Substitutions in a nanobody modelled against a bacterial DUF1844 domain-containing protein

The starting design is a nanobody (VHH) that lies across the helices of a bacterial DUF1844 domain-containing protein and an adjoining loop. Every structure and effect described here comes from computational prediction rather than measurement.

Target sequence: MPGGEPNPGEPPPPTFSSLILSLSTQALFTLGEIAESPDAEPQIDLLAGKQLIDLLGVLQEKTSGNLDAGESELMERILYDLRLRFVEIARRSTARPPEN

Starting nanobody sequence: QVQLVESGGGSVQPGGSLRLSCVVSGYTFGIYYTGWFRQVPGKGLEWVSGINTEDGSTYYADSVKGRFTISQDNAKNTVYLQMNSLKPEDTAMYYCAAGLTPGKPRQFVAYWGKGTQVTVSS

The two are predicted to dock like this:
């Protein structure tokens, strides 16, 4: 397989896990958690981020009972972490959330 | 919150060595590539080396192959770049990047560190 110098961005074989990791990466980008360069200004798009997280939730629901243990654990971890990050980013992106 | 902290930069004479470290903390799901990039002020970002953190495969730019070695210590969530036989053209700000997307070739969307300066001069 590797006869030369592999590109570090070479995609893995397509699997369900690679699909949900790709979507989670897109969600992280919309939340400003990752960037194209170290000096890029974060471009937060909470609407797009919510849509991607909700899409992952739909995938979890539609695949319920049809994932192996590794896929199921990865899906749960992705959704848990993204939802936590979404709440935290949403709080930082609002000027002053109401008290109480 | 994910944080990347680089260390190990500094000034050396040509032919010298430095070892860079990148400690990743916080959430780490979806990070299957960690790598080093470098940038000279006013120039574009240049990929230097990377490691697939799942299977341990290592990759190097032609300009550093044979001189630099990337490695990992998963117990410490740390990636190292051992830089030997340093040349003046290796002078740059070195950034650690984690969480690269494997489905988009040459797109380096990642968590980024703040960088560590490497200066190679007489």
């Amino acid at each position: 397989m590797p006869g030369g110098e592999p590109n570090p961005g070479e995609p893995p074989p397509p699997t369900f896990s690679s699909l949900i990791l790709s979507l989670s990466t897109q969600a992280l980008f919309t939340l400003g958690e990752i960037a194209e360069s170290p000096d890029a200004e974060p471009q937060i798009d909470l609407l797009a981020g919510k849509q991607l997280i909700d899409l992952l939730g739909v995938l979890q629901e539609k695949t319920s009972g049809n994932l192996d243990a590794g896929e199921s654990e990865l899906m749960e971890r992705i959704l848990y972490d993204l939802r936590l990050r979404f709440v935290e980013i949403a709080r930082r992106s609002t000027a002053r959330p109401p008290e109480n | 919150q994910v944080q990347l902290v680089e260390s190990g930069g500094g000034s050396v004479q040509p032919g010298g060595s430095l070892r860079l470290s990148c400690v990743v903390s916080g959430y780490t799901f979806g990070i299957y590539y960690t790598g080093w990039f470098r940038q000279v002020p006013g120039k574009g970002l240049e990929w230097v080396s990377g490691i697939n953190t799942e299977d341990g495969s290592t990759y190097y730019a032609d300009s550093v192959k044979g001189r630099f070695t990337i490695s990992q210590d998963n117990a410490k969530n740390t990636v190292y770049l051992q830089m030997n036989s340093l040349k003046p053209e290796d002078t740059a700000m070195y950034y650690c990047a984690a969480g690269l997307t494997p489905g988009k070739p040459r797109q380096f969307v990642a968590y980024w560190g703040k960088g560590t300066q490497v200066t190679v001069s007489s």

Numbering is sequential along each chain, not by an antibody scheme, and residues belong to the nanobody unless assigned to the target. CDR1 meets the helices: F29 rests against target L28, R77, I78, D81 and L82, Y27 against target D81, and Y32 against target L21. In CDR3, V109 contacts target F29, I34, A35 and E36, while Y111 contacts target L28, E33 and I34. A110 and framework W112 hydrogen-bond to the backbone of target A35, and W112, L45 and Y95 gather around target P38. This design is the first lead.

Round 1 combines F29→L in CDR1 with V109→D in CDR3, and the variant is predicted to bind worse. The model cannot place it reliably. Leucine offers the helices less surface than phenylalanine, and aspartate brings a charge into a largely nonpolar site beside acidic target E36. Either could be responsible, and neither is kept.

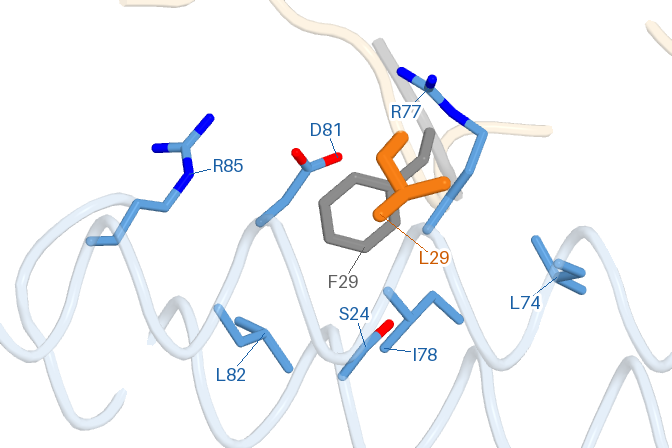
F29→L near target R77, I78, D81 and L82, with the old side chain in gray, the new one in orange and target residues in blue. These views use one predicted model apiece and draw its polar contacts as dashes; the description keeps to bonds found in a majority of the models.

In round 2, Y32→D in CDR1 makes the modelled interaction stronger and gives a new lead. The tyrosine lay against target L21, whereas the aspartate has no lasting partner. F29 loses target L82, but L100 gains target T25 and W47 gains target P2. The benefit therefore seems indirect, perhaps because removing the ring lets CDR3 settle closer.

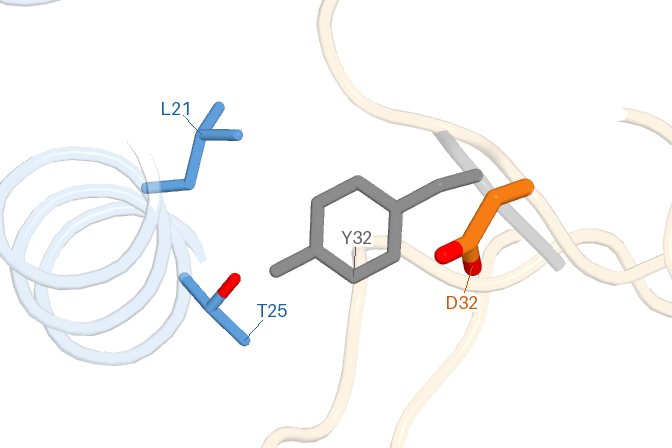
Y32→D with target L21 and T25.

Round 3 introduces G103→P and P105→Y in CDR3, a pair predicted to stabilize the complex, and both are carried forward. Position 103 stays clear of the target, and position 105 goes from no steady contact to grazing target S22. As the nanobody shifts, L100 exchanges target T25 for the more hydrophobic L21, and W47 leaves target P2. Relocating the proline may reshape the loop favorably.

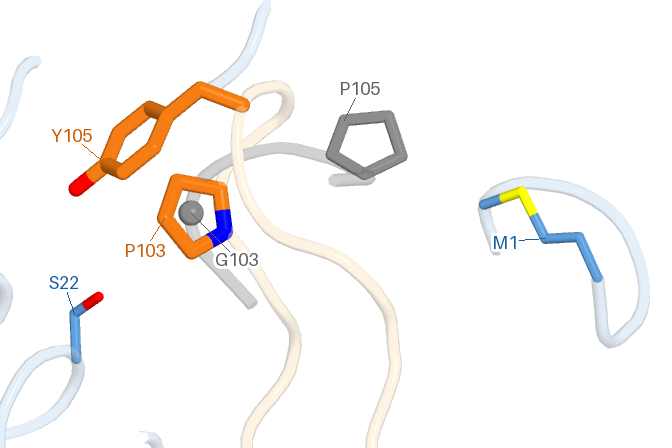
G103→P and P105→Y with target M1 and S22.

Round 4 brings T101→I, K104→S and Y111→W, all in CDR3. The variant scores above the current lead and replaces it. I101 reaches target L21, which threonine did not, while S104 gives up the lysine's contact with target P11 and only brushes target M1. The tyrosine at 111 touched target E33 and I34; tryptophan spans target L28 and I34 and hydrogen-bonds to target E33, including its backbone. In the shifted pose, L100 adds target S24 and L28, and F29 loses target I78. Fuller coverage of the target's leucines plausibly helps, although no single substitution can be credited.

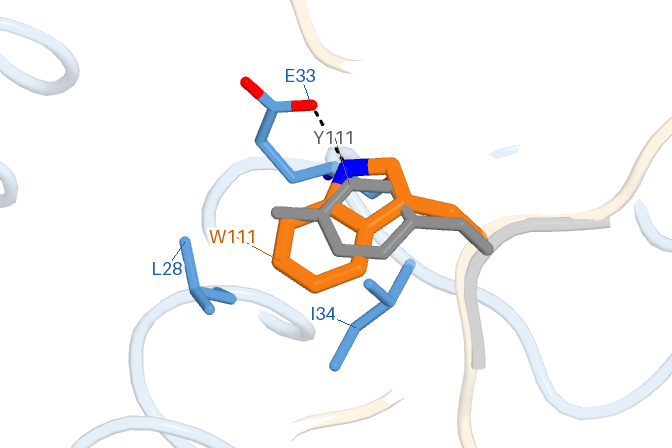
Y111→W with target L28, E33 and I34.

In round 5, P103→Y, R106→W and V109→W are together predicted to be severely damaging, and the lead stands. No dependable binding mode emerges. P103 and R106 only skimmed target N7 and M1, but V109 was nestled against target F29 and the loop, so crowding by tryptophan there is a reasonable suspect.

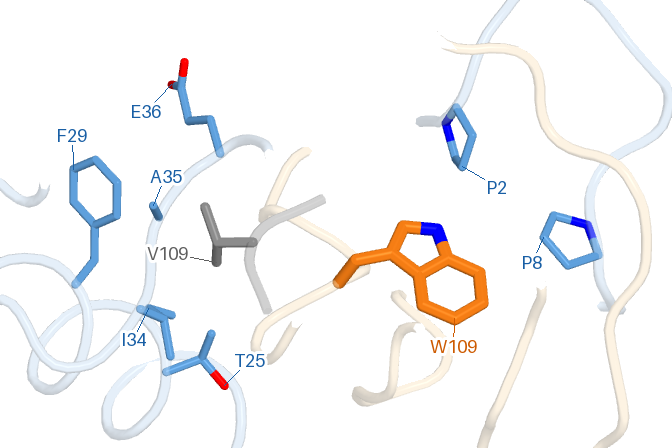
V109→W with target residues including F29, I34, A35 and E36.

Round 6 tests R106→S alone, which is predicted to be tolerated, with essentially no change. A glancing contact with target M1 disappears, suggesting that the long, charged side chain contributes little. The lead retains arginine.

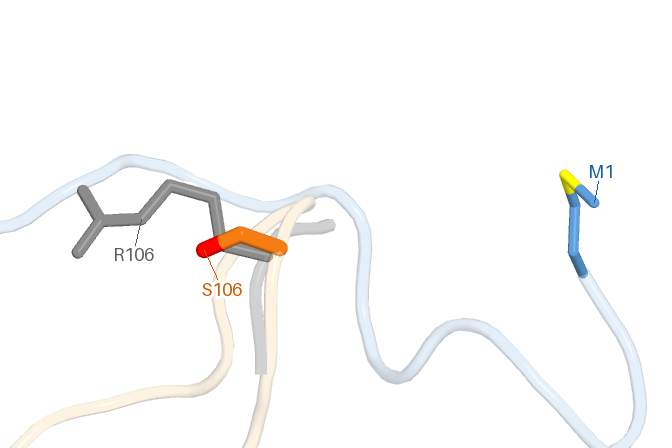
R106→S with target M1.

With L100→W, Y105→G and V109→F in round 7, the modelled interaction gets much weaker, and all three are discarded. The variant has no well-defined position on the target. Aromatic rings may be too large for the sites where L100 met target L21, S24 and L28 and where V109 met the loop. Glycine also removes the side chain that lay against target M1 and may loosen CDR3.

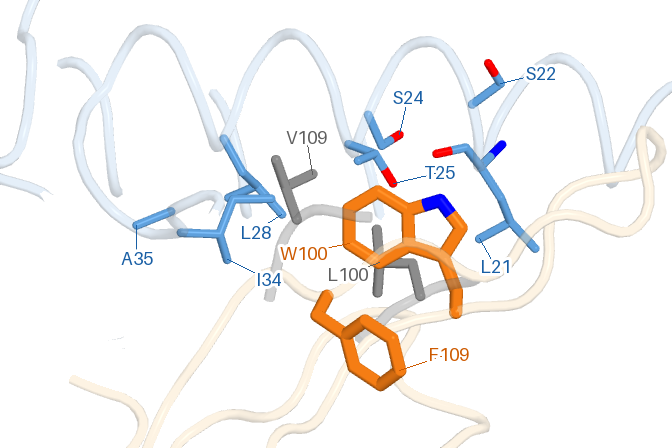
V109→F and L100→W, laid onto the earlier design's pose, with target residues including L21, L28, I34 and A35.

Round 8, Y59→N in CDR2, scores about level with the current lead and is not adopted. Asparagine loses the tyrosine's contact with target P8, while F29 regains target I78. The contact with this proline-rich end of the target appears dispensable.

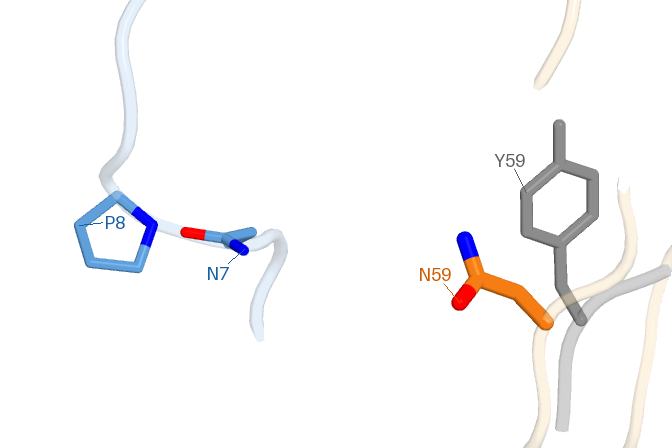
Y59→N with target N7 and P8.

Round 9 pairs F29→I with A110→F and is predicted to destabilize the complex, so the lead is unchanged. I29 adds target I78 and D81 to the L74 and R77 that phenylalanine touched, and F110 preserves the backbone hydrogen bond to target A35. The nanobody moves, however. Y59 gains target P6 and W112 bonds to the backbone of target S37, but Y27 loses a hydrogen bond to target R77 and L100 leaves target L28. These losses may outweigh the gains.

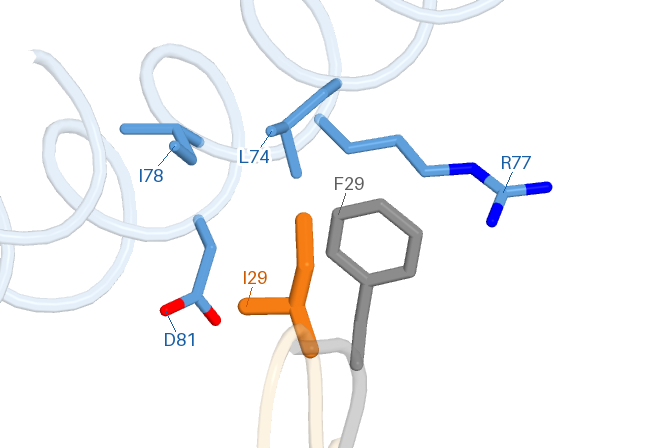
F29→I with target L74, R77, I78 and D81.

In round 10, the variant carrying P103→K and F108→S scores below the current lead and is dropped. Lysine loses the proline's faint contact with target N7, and serine, like phenylalanine, only skirts target A35 and E36. The pose changes, with F29 gaining target I78 and D81 and L100 losing target S24 and L28. The original residues may support the shape of CDR3 more than they touch the target.

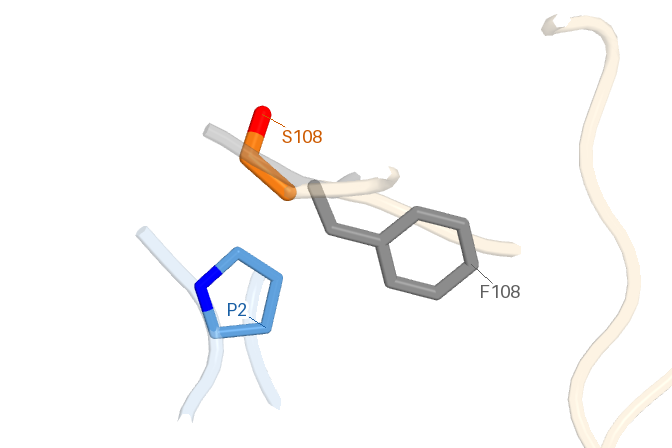
F108→S with target P2.

Round 11 makes G30→A, L100→F and Q107→V, which are predicted to bind far worse and are not retained. Positions 30 and 107 remain marginal, near target L21 and E36 respectively. Where leucine fitted against target L21, S24 and L28, phenylalanine merely grazes target L21 and T25. In the altered pose F29 loses target L74 and Y105 gains target P11. A rigid ring probably suits this helical surface less well than a branched aliphatic chain.

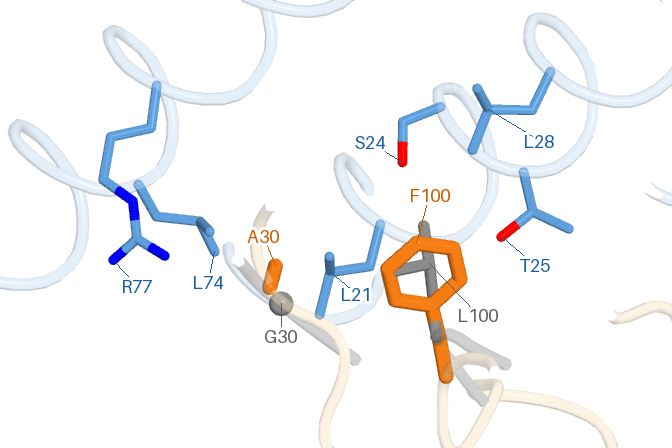
L100→F and G30→A with target residues including L21, S24, T25 and L28.

G30→I and Q107→G, in round 12, are predicted to be advantageous, and the variant becomes the lead. Position 30 now lightly touches target L74 and R77 instead of L21, and position 107 loses its slight contact with target E36. Y27 lets go of target R77 and D81, and F29 of target L74. These contacts do not explain the improvement.

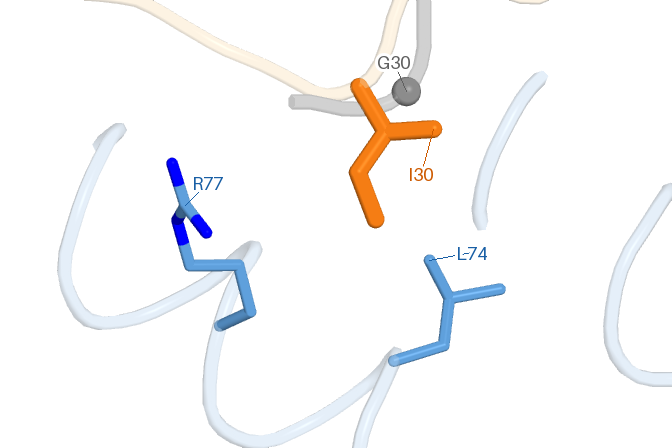
G30→I with target L74 and R77.

Round 13 introduces F29→R, I30→E and P103→R, a set predicted to destabilize the complex greatly, and the lead is kept. The model finds no convincing arrangement. F29 had been lying against target L28, D81 and L82, with I30 near target L74 and R77. Although the target offers charged partners here, burying new charges among its leucines is likely to be costly.

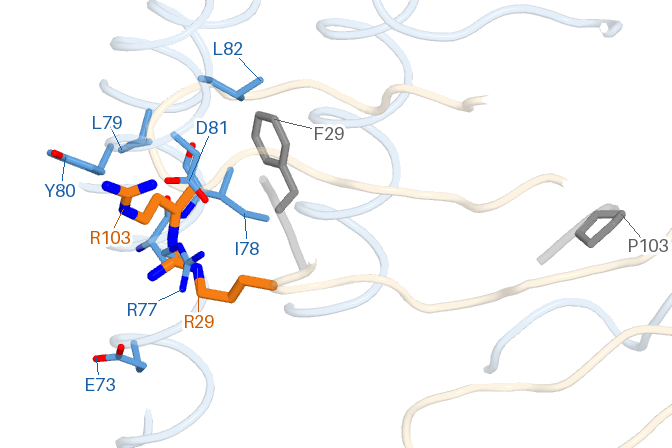
F29→R and P103→R, laid onto the earlier design's pose, with target residues including R77, I78, D81 and L82.

In round 14, W111→N by itself makes the modelled interaction much weaker and is rejected. Tryptophan covered target L28, E33 and I34 and hydrogen-bonded to target E33; asparagine makes only fleeting contact with the latter two. New contacts in the shifted pose, Y27 with target R85 and R106 with target G9, do not compensate. This isolated change suggests that the site needs a broad nonpolar face, and that hydrogen-bonding capacity alone is insufficient.

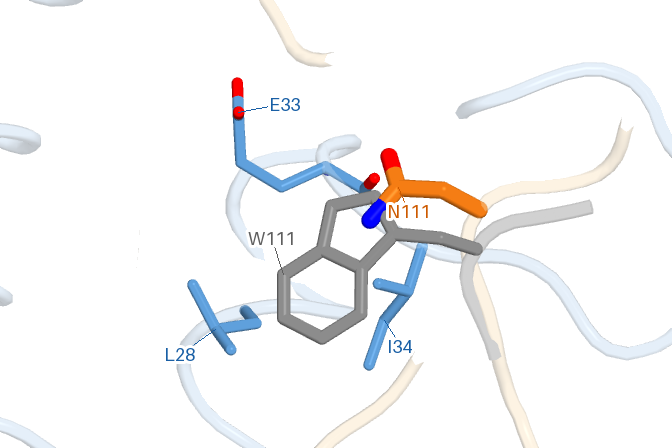
W111→N with target L28, E33 and I34.

Round 15, with F29→L and Y105→L, is predicted to bind worse, leaving the lead in place. Position 29 moves from target L28, D81 and L82 to target L74, R77 and I78, and position 105 trades a light touch on target N7 for one on target S22. Y27 gains target D81 and Y59 gains target P8, but L100 loses target S24 and L28. The nanobody seems to slip away from target L28.

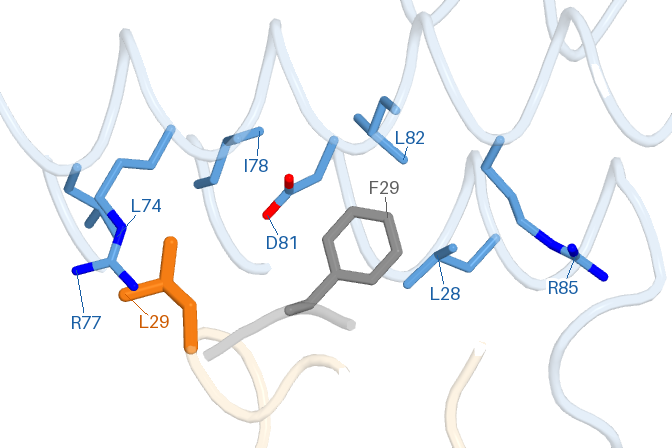
F29→L with target residues including L28, L74, R77, I78, D81 and L82.

Round 16 combines Y33→D in CDR1 with F108→H in CDR3; the variant scores far below the current lead and is set aside. Position 33 has no steady target contact in either form, and histidine turns a marginal contact with the target loop into a hydrogen bond to the backbone of target E36. The interface offers no explanation, though the two aromatic residues may support the nanobody's own loops.

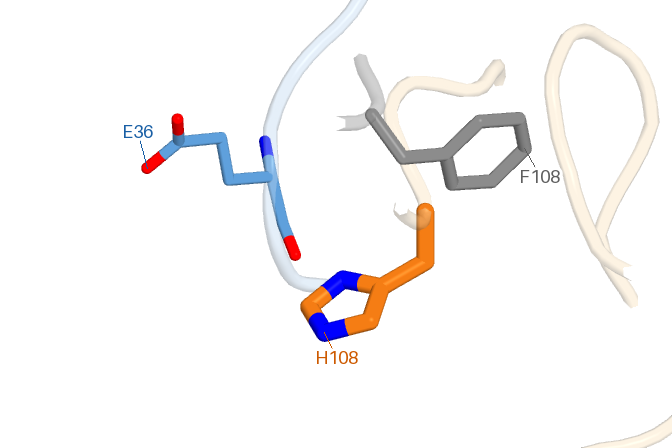
F108→H with target E36.

In round 17, I30→F and P103→A weaken the modelled interaction and are not carried forward. Position 103 remains out of contact. Unlike the peripheral isoleucine, F30 presses against target S24, L28, I78 and D81. As the pose shifts, F29 gains target L74 and I78 and R106 gains target F29, but L100 loses target S24 and L28. The new ring appears to compete with L100 for the same surface.

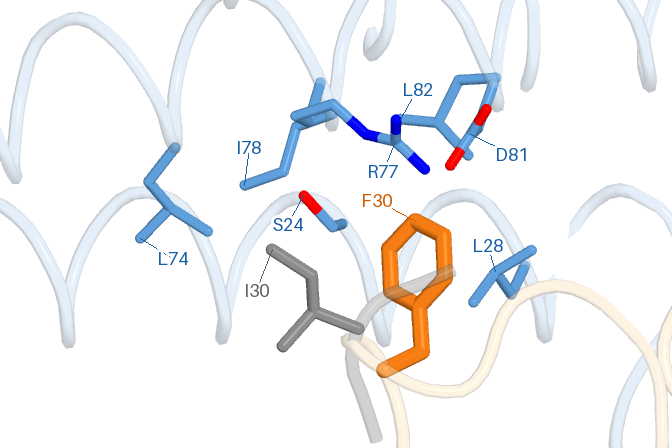
I30→F with target residues including S24, L28, I78 and D81.

Round 18 makes Y33→F, I101→H and P103→F, which together are predicted to be damaging, so the lead is retained. Position 33 stays away from the target, and F103 finds target P12, but H101 only brushes the target L21 that isoleucine covered. The shifted nanobody gains contacts from L100 to target T25 and R106 to target F29, plus a hydrogen bond from W111 to the backbone of target E33. Poorer nonpolar contact with target L21 may account for the decline.

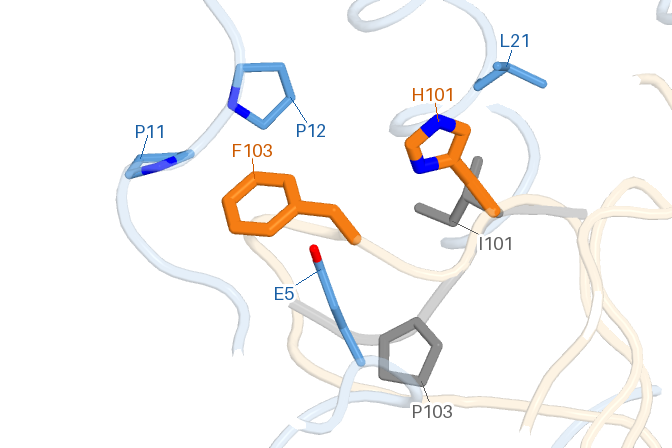
P103→F and I101→H, with the old binder laid onto the new pose, beside target E5, P11, P12 and L21.

The best design is the lead from round 12, carrying G30→I, Y32→D, T101→I, G103→P, K104→S, P105→Y, Q107→G and Y111→W. It is predicted to bind far better than the starting design, and its interface is modelled with confidence.

Final nanobody sequence: QVQLVESGGGSVQPGGSLRLSCVVSGYTFIIDYTGWFRQVPGKGLEWVSGINTEDGSTYYADSVKGRFTISQDNAKNTVYLQMNSLKPEDTAMYYCAAGLIPPSYRGFVAWWGKGTQVTVSS

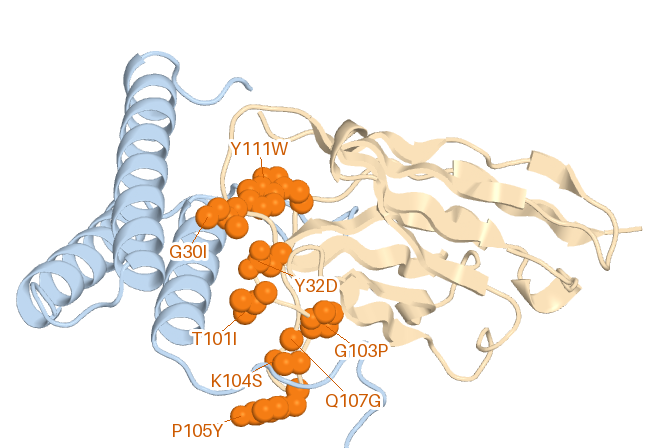
The whole final complex, with the target in pale blue, the nanobody in pale orange and side chains that differ from the start as orange spheres.

Against this target, the predictions favor nonpolar coverage of the helical surface around target L21 and L28, together with backbone hydrogen bonds to the neighboring loop. Tryptophan at 111, bridging target L28, E33 and I34, has the most direct support, and aspartate is favored over tyrosine at 32. Evidence from combined substitutions points to branched aliphatic residues at 100 and 101, phenylalanine at 29 against target L28, D81 and L82, and a compact valine at 109. A110 and W112 hold the backbone of target A35, the T28 backbone bonds to target R77, and framework L45, Y95 and W112 surround target P38. The side chains at 59 and 106 appear to matter little.

The predictions disfavor a small polar residue at 111 and, less conclusively, charges at 29 or 109, aromatic rings at 100 or 109, and polar replacements for Y33 and F108. Extra contacts are not favored in themselves: every variant in which position 100 loses its hold on target L28 is predicted to bind worse, whatever it gains elsewhere.